Substitutions in a nanobody against ribosomal protein bS20

The target is bacterial small ribosomal subunit protein bS20: MANTKTAKKQILVSRRNQERNVHFKTMLKTSIKKARTAMAGEDKEAAKAALDAAVKRIYKSATKRLIKKQNASRKVSRLMLAFNRQFGEKAEA

The starting nanobody, numbered sequentially along its chain, is: QVQLVESGGGLVQAGGSLRLSCAASGRTDNILAMGWFRQAPGKEREFVAVVHWGDGGTDYAHSVKGRFTISRDNAKNTVYLQMNSLKPEDTAVYYCAVLYLEEYHRVRWYWGQGTQVTVSS

Co-folded model of the target and the binder:
């Protein structure tokens, strides 16, 4: 009987965590899509802003263990390369 | 700060080979990728090759696939670019580049001084 009360609490906590994780995964997918969509356009500043937002979301997702750090790094580097391919990157001193 | 030291450039005949190297020092704890860009006179800097530091995967510009090979030595934070079957159109200043994760999840490229590669006919 003590396990029944504990089991009910674990079910409620598990549902809360699952719903929150789905929300964060959806936000991640949306943010990456926005960045790639903006990169296909002509507005470099809008694309840079969307890229920066996606990078923050990727690392937030890695912190929450929704994705592995290795995946986060690869996602970021490929987004940065895609940005460079579309808009170029000038040398900085 | 991340410091990059490049070497290996020079003058070579068409069809020849060169090997570039680049070592990163200083703050190397948050490297996401290392690789090479190049800039020919009057042109914008273009991507050549990269190693993604997390999983060791590589990506190449279409124009160099099959001729150039990037590799790394993780222990030394060093990348190498083996350039084979060189063509005059490969003539450029080659820049080592590091993609680094800074504070507050800001990500930026750091650049070496560049090394000249000249391919003569």
């Amino acid at each position: 009987m003590a396990n029944t009360k504990t089991a009910k609490k674990q079910i409620l906590v598990s549902r809360r965590n699952q719903e929150r994780n789905v929300h964060f995964k959806t936000m991640l997918k949306t943010s990456i899509k926005k960045a790639r969509t903006a990169m296909a356009g002509e507005d470099k500043e809008a694309a840079k802003a969307a890229l920066d937002a996606a990078v923050k979301r990727i690392y937030k997702s890695a912190t929450k263990r929704l994705i592995k750090k290795q995946n986060a790094s690869r996602k970021v580097s490929r987004l940065m390369l895609a940005f460079n391919r579309q808009f170029g990157e000038k040398a900085e001193a | 700060q991340v410091q990059l030291v490049e070497s290996g450039g020079g003058l070579v005949q068409a069809g020849g080979s060169l090997r570039l190297s680049c070592a990163a020092s200083g703050r190397t704890d948050n490297i996401l990728a290392m690789g090479w860009f190049r800039q020919a006179p009057g042109k914008e800097r273009e991507f050549v090759a990269v190693v993604h530091w997390g999983d060791g995967g590589t990506d190449y510009a279409h124009s160099v696939k099959g001729r150039f090979t990037i590799s790394r030595d993780n222990a030394k934070n060093t990348v190498y670019l083996q350039m084979n079957s060189l063509k005059p159109e490969d003539t450029a200043v080659y820049y080592c580049a590091v993609l680094y994760l800074e504070e507050y999840h800001r990500v930026r490229w750091y650049w070496g001084q560049g090394t000249q590669v000249t391919v003569s006919s």

Every structure and binding outcome here is a computed prediction, and none has been measured.

1. I'd call V107M a predicted loser for binding. In the binder's CDR3, Val107 rests against target Val55, Val76 and Met80, whereas the methionine design cannot be placed with confidence. The longer chain may crowd this hydrophobic patch. The starting design remains the incumbent, the best so far.

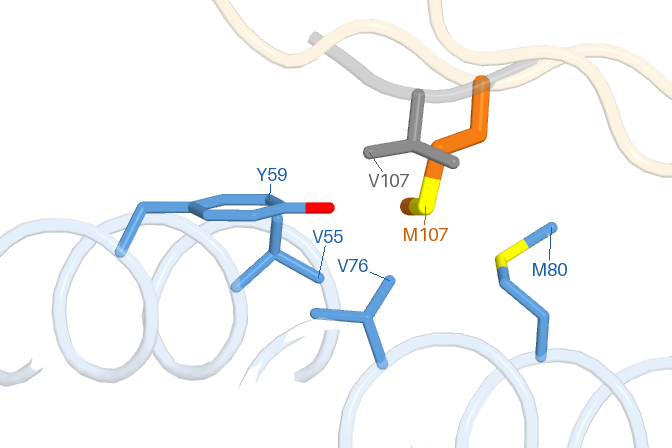
V107M is shown with the old side chain gray, the new one orange, and target Val55, Tyr59, Val76 and Met80 blue. Dashes in these pictures mark polar contacts in a single prediction; the text goes by what most predictions agree on, which may be fewer bonds.

2. Once D59N is made, the predicted interaction is severely undermined. In CDR2, Asp59 forms a salt bridge with target Arg78. Asparagine has a similar shape but no charge, and no reliable pose emerges, suggesting that the charge matters here. Asp59 stays.

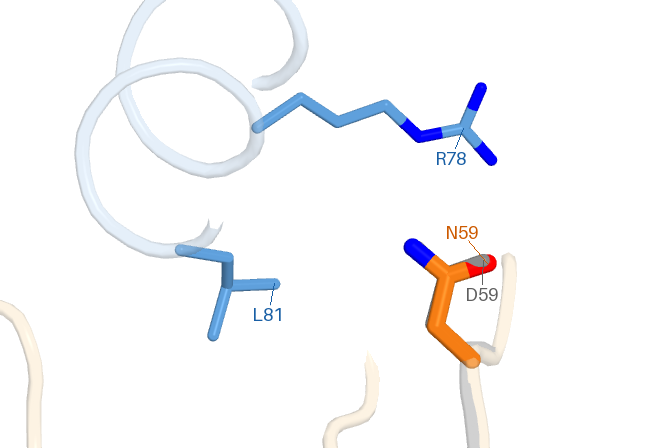
D59N is overlaid on the incumbent's pose beside target Arg78 and Leu81.

3. For L99Y/H105F, binding is expected to fall sharply. In CDR3, Leu99 meets target Ser77 and Met80, and His105 meets target Tyr59. The larger aromatic side chains may fit poorly, but the new pose is uncertain and neither can be blamed alone. Both are dropped.

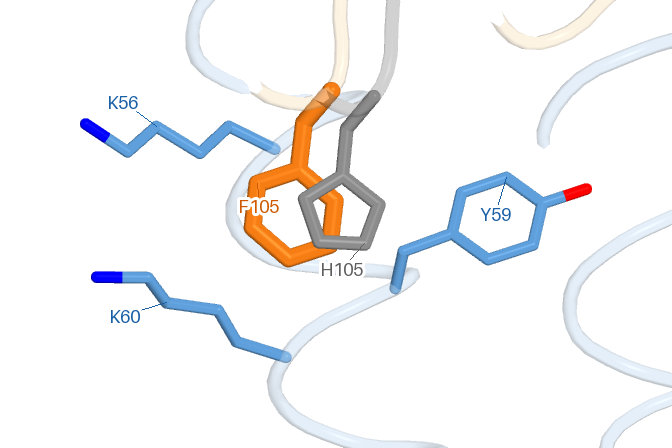
H105F appears with target Lys56, Tyr59 and Lys60.

4. I'd call H105K/W109S about neutral for predicted binding. Lys105 keeps the contact with target Tyr59 and adds target Lys56. Further along CDR3, Ser109 trades tryptophan's packing against target Met80 and Leu81 for a hydrogen bond to Asn84. The pose shifts, bringing framework Gln39 and Arg45 to target Lys90 and Glu89, respectively. These gains may offset the lost packing, and the incumbent stands.

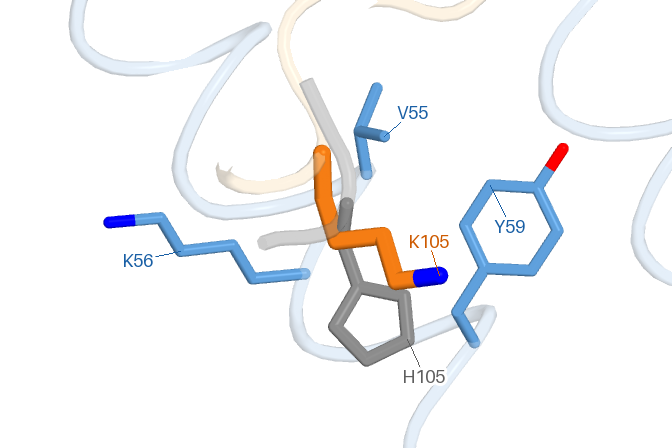
H105K appears with target Val55, Lys56 and Tyr59.

5. Once G54A is made, the modelled interaction is greatly strengthened. Gly54 in CDR2 only grazes target Gln70, whereas alanine settles against target Ser73 and Arg74. Framework Phe47 also gains contact with target Arg85. The added methyl probably fills a gap beside the helix and may steady the loop. This design becomes the incumbent.

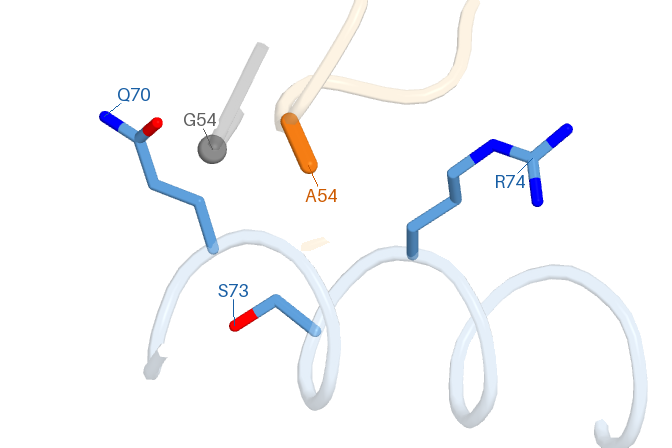
G54A appears with target Gln70, Ser73 and Arg74.

6. For L101I, binding is expected to fall. Both isomers touch target Tyr59 from CDR3. Elsewhere, binder Ala54 gains target Gln70, while binder His52 loses target Leu81. Branching nearer the backbone may disturb the loop, but the contacts give no clear explanation. Leu101 stays.

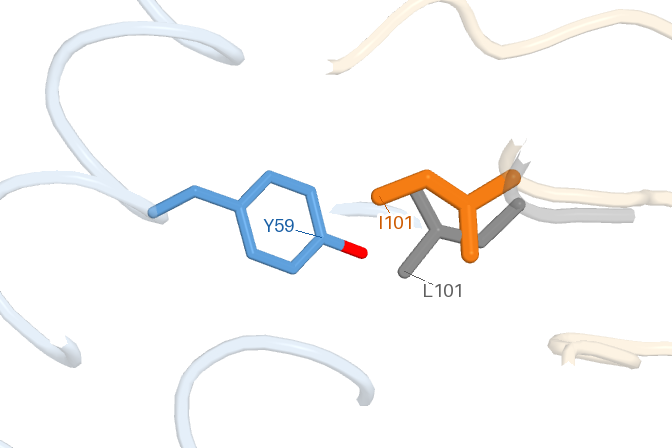
L101I appears with target Tyr59.

7. I'd call D55R/L99P/W109F a heavy loser for predicted binding. In the incumbent, Asp55 pairs with target Arg78, Leu99 meets target Ser77 and Met80, and Trp109 lies against target Leu81 and Glu89. No dependable pose survives. Charge repulsion, a constrained backbone or a smaller ring could each contribute, and none of the substitutions is kept.

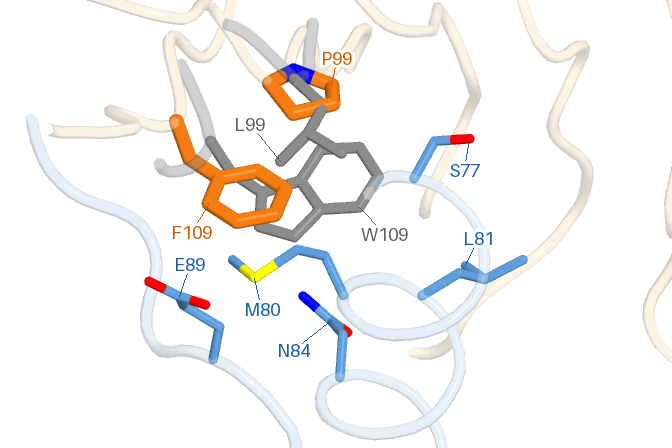
L99P/W109F is overlaid on the incumbent's pose beside target Ser77, Met80, Leu81, Asn84 and Glu89.

8. Once L101R/H105Y is made, the predicted interaction is strengthened. Arg101 retains leucine's contact with target Tyr59, which binder Val107 now touches too. Tyr105 spans target Lys56, Tyr59 and Lys60, where histidine reaches only Tyr59. A broad ring plausibly suits this aromatic residue and the lysines' hydrocarbon stems, although the two substitutions are not tested apart. Both enter the incumbent.

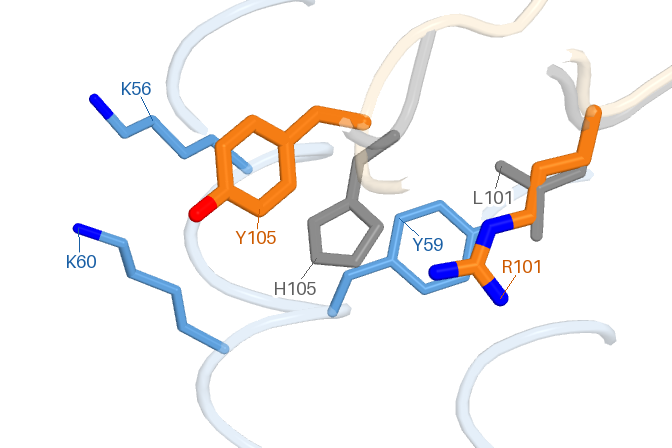
L101R/H105Y appears with target Lys56, Tyr59 and Lys60.

9. For A33N/Y104G, binding is expected to hold roughly level. Ala33 in CDR1 only brushes target Ser77, while asparagine hydrogen-bonds to its side chain and backbone. The backbone of binder Leu32 also bonds to that serine, but binder Leu99 loses touch with it. In CDR3, Gly104 gives up a faint contact with target Tyr59. The new bonds may merely repay lost packing and displaced water. Neither substitution is kept.

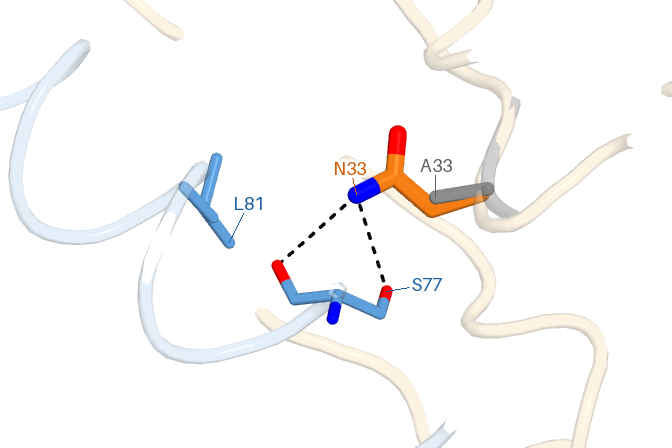
A33N appears with target Ser77 and Leu81.

10. I'd call D29S/G56D/R108A essentially neutral for computed binding. Binder positions 29 in CDR1 and 56 in CDR2 make no lasting target contact before or after, and position 108 in CDR3 only skims target Met80 either way. Their peripheral placement probably explains the tolerance. The incumbent is unchanged.

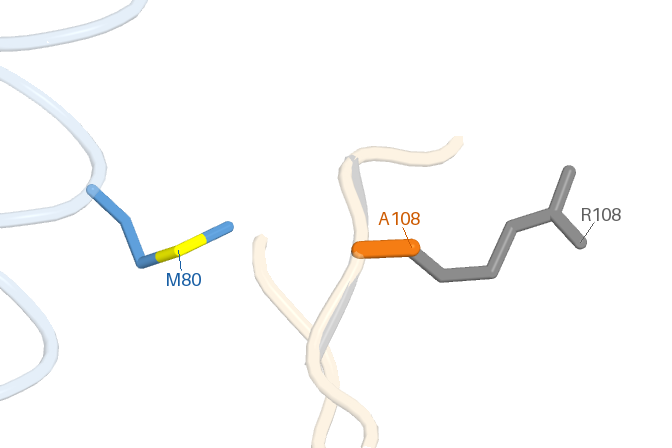
R108A appears with target Met80.

11. Once L32I/R101Q/Y104N is made, the predicted interaction is badly undermined. Ile32 in CDR1 still meets target Ser73 and Gln101 still meets target Tyr59, while Asn104 loses only a marginal contact. Framework contacts with target Asn84, Arg85 and Ala91 disappear as others form elsewhere, hinting at altered seating. The local contacts do not explain so large a fall, and the design is discarded.

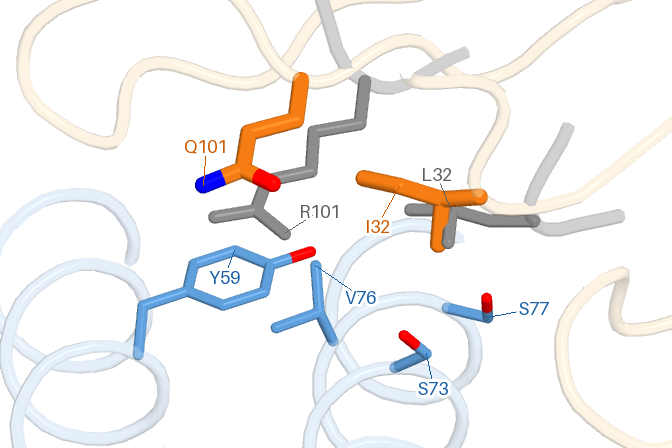
L32I/R101Q appears with target Tyr59, Ser73, Val76 and Ser77.

12. For W53F/V107A/R108A, binding is expected to rise. Position 53 in CDR2 has no steady target contact with either ring, and Ala108 stays marginal. Ala107 keeps target Met80 but gives up Tyr59 and Val76. Meanwhile, binder Val50, Trp109 and Trp111 gain target Leu81, Met80 and Asn84, respectively. Smaller side chains may let neighbouring surfaces close together, though no single substitution can take the credit. All three join the incumbent.

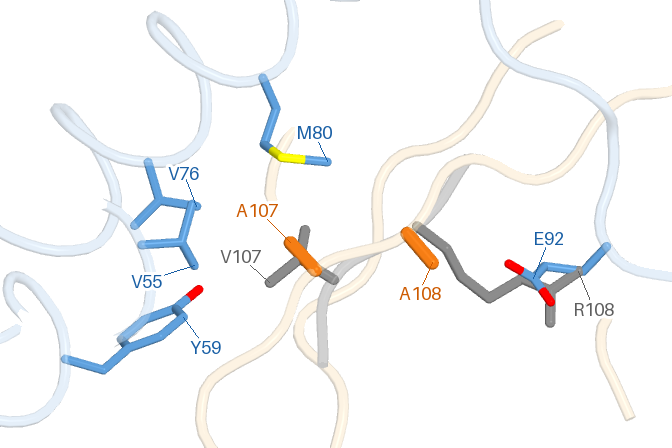
V107A/R108A appears with target Val55, Tyr59, Val76, Met80 and Glu92.

13. I'd call R106F/A107G a predicted loser by a wide margin. In CDR3, Arg106 lightly touches target Val55 and Tyr59, and Ala107 rests on target Met80. The new design has no trustworthy pose, so the added ring, lost methyl and looser backbone all remain possible causes. The incumbent stands.

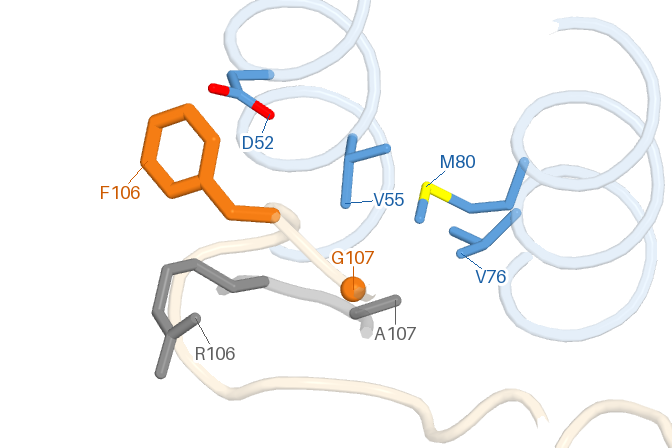
R106F/A107G is overlaid on the incumbent's pose beside target Asp52, Val55, Val76 and Met80.

14. Once W109Y is made, the modelled interaction is weakened. Trp109 covers target Met80, Leu81, Asn84 and Glu89, of which tyrosine keeps only Met80 and Asn84. Framework Trp111 also loses target Asn84. The smaller ring apparently sacrifices coverage without the compensating contacts seen in the Ser109 design. Trp109 stays.

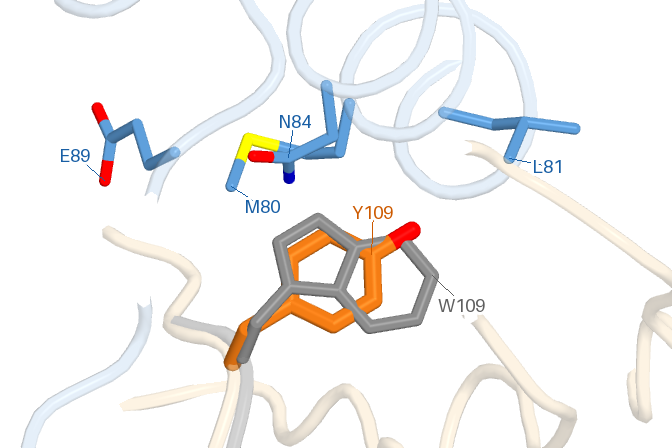
W109Y appears with target Met80, Leu81, Asn84 and Glu89.

15. For L99G, binding is expected to decline. Leucine lies against target Ser77 and Met80, whereas glycine scarcely reaches Met80. Binder Trp109 gains a hydrogen bond to that methionine's backbone but loses target Glu89. Removing the side chain probably leaves a hollow in the interface, and Leu99 is retained.

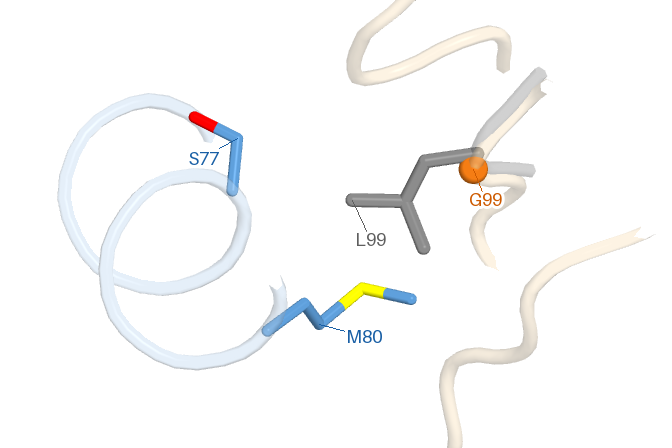
L99G appears with target Ser77 and Met80.

16. I'd call L32N/A54Y a loser for predicted binding. Asn32 exchanges packing against target Ser73 for a hydrogen bond to target Tyr59. Tyr54 keeps alanine's contacts and extends to target Ser77, while binder His52 loses both its hydrogen bond and its packing there. The ring may displace the histidine, though the change at position 32 could also contribute. Neither is kept.

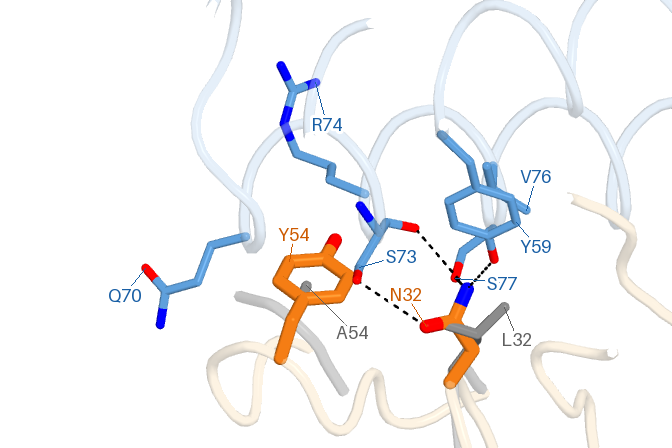
L32N/A54Y appears with target Tyr59, Gln70, Ser73, Arg74, Val76 and Ser77.

17. Once D55E/L99I/R101L is made, the computed interaction is greatly weakened. The salt bridge from binder position 55 moves from target Arg78 to Arg74, and binder Ala54 loses its backbone hydrogen bond to target Gln70. Ile99 and Leu101 keep their predecessors' partners. The longer acid may unsettle CDR2, but its effect cannot be separated from the others. The incumbent stands.

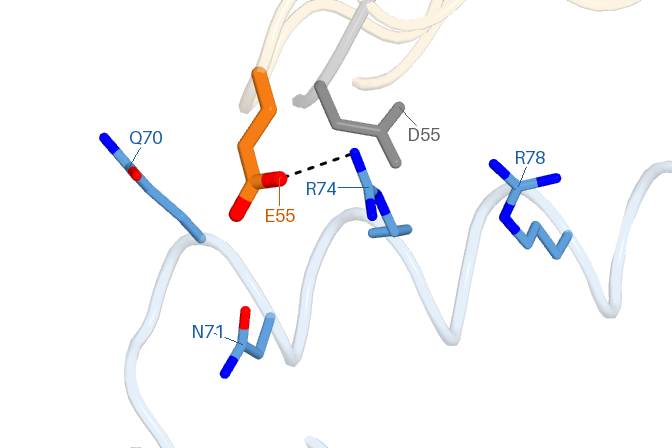
D55E appears with target Gln70, Asn71, Arg74 and Arg78.

18. For L32T/D55G/Y105Q, binding is expected to drop steeply. Gly55 forfeits the salt bridge to target Arg78 and the packing against Arg74, and Gln105 no longer reaches target Lys60. Thr32 replaces packing against target Ser73 with a backbone hydrogen bond. The combined loss of charge and nonpolar surface probably outweighs the new contacts, and the design is set aside.

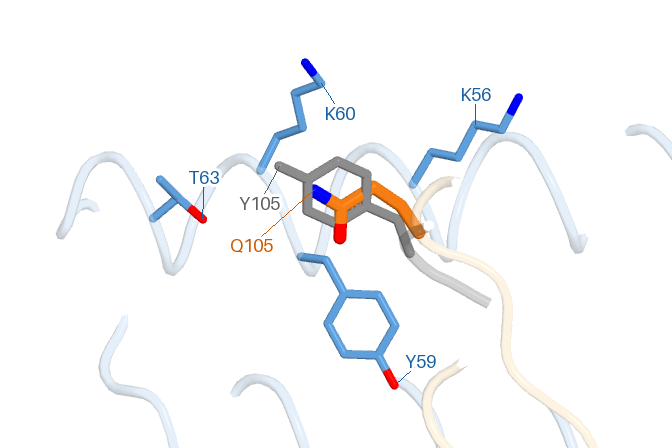
Y105Q appears with target Lys56, Tyr59, Lys60 and Thr63.

The best overall is design 12, which carries W53F/G54A/L101R/H105Y/V107A/R108A. Its interface is confidently modelled, and it is predicted to bind far better than the starting nanobody.

Its sequence is: QVQLVESGGGLVQAGGSLRLSCAASGRTDNILAMGWFRQAPGKEREFVAVVHFADGGTDYAHSVKGRFTISRDNAKNTVYLQMNSLKPEDTAVYYCAVLYREEYYRAAWYWGQGTQVTVSS

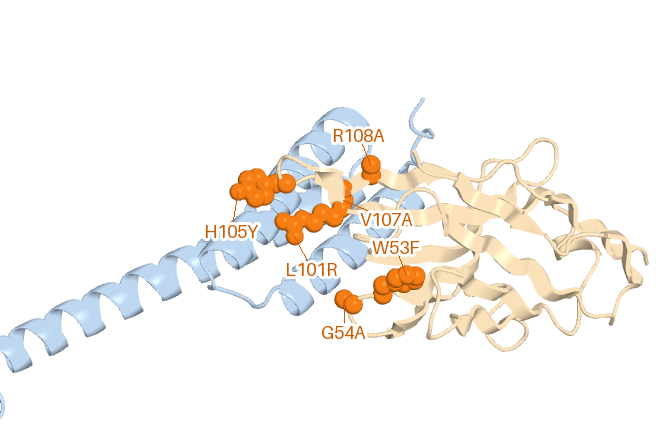
The final complex shows the target in pale blue, the binder in pale orange and the side chains that differ from the start as orange spheres.

The predictions favor a binder that covers the target's helical surface from Lys56 to Arg85 and reaches the loop beyond. In CDR2, they favor a small side chain at position 54, where alanine against target Ser73 and Arg74 gives the only gain traceable to a single substitution. Binder His52 supplies a hydrogen bond to target Ser77, and aspartates at binder positions 55 and 59 suit the arginine-rich surface. Asp59 is tested alone only in the starting design; in the final complex it touches target Leu81, and Asp55 holds the salt bridge to target Arg78.

In CDR3, the predictions favor Leu99, a compact Ala107 and the broad ring of Trp109 around target Met80, with Arg101 and Tyr105 together at target Tyr59. Leu32 in CDR1 meets target Ser73, while framework Phe37, Phe47 and Trp111 extend the aromatic cover over target Leu81, Asn84 and Arg85.

The predictions disfavor neutralizing binder Asp59, lengthening position 107 to methionine, placing isoleucine at 101, or shrinking Leu99 to glycine or Trp109 to tyrosine. Replacing binder Asp55 or Leu32, a bulky residue at 54 and glycine at 107 also look unfavorable, though only from combined substitutions. Extra hydrogen bonds bring no predicted gain in these designs when existing packing is lost along the way.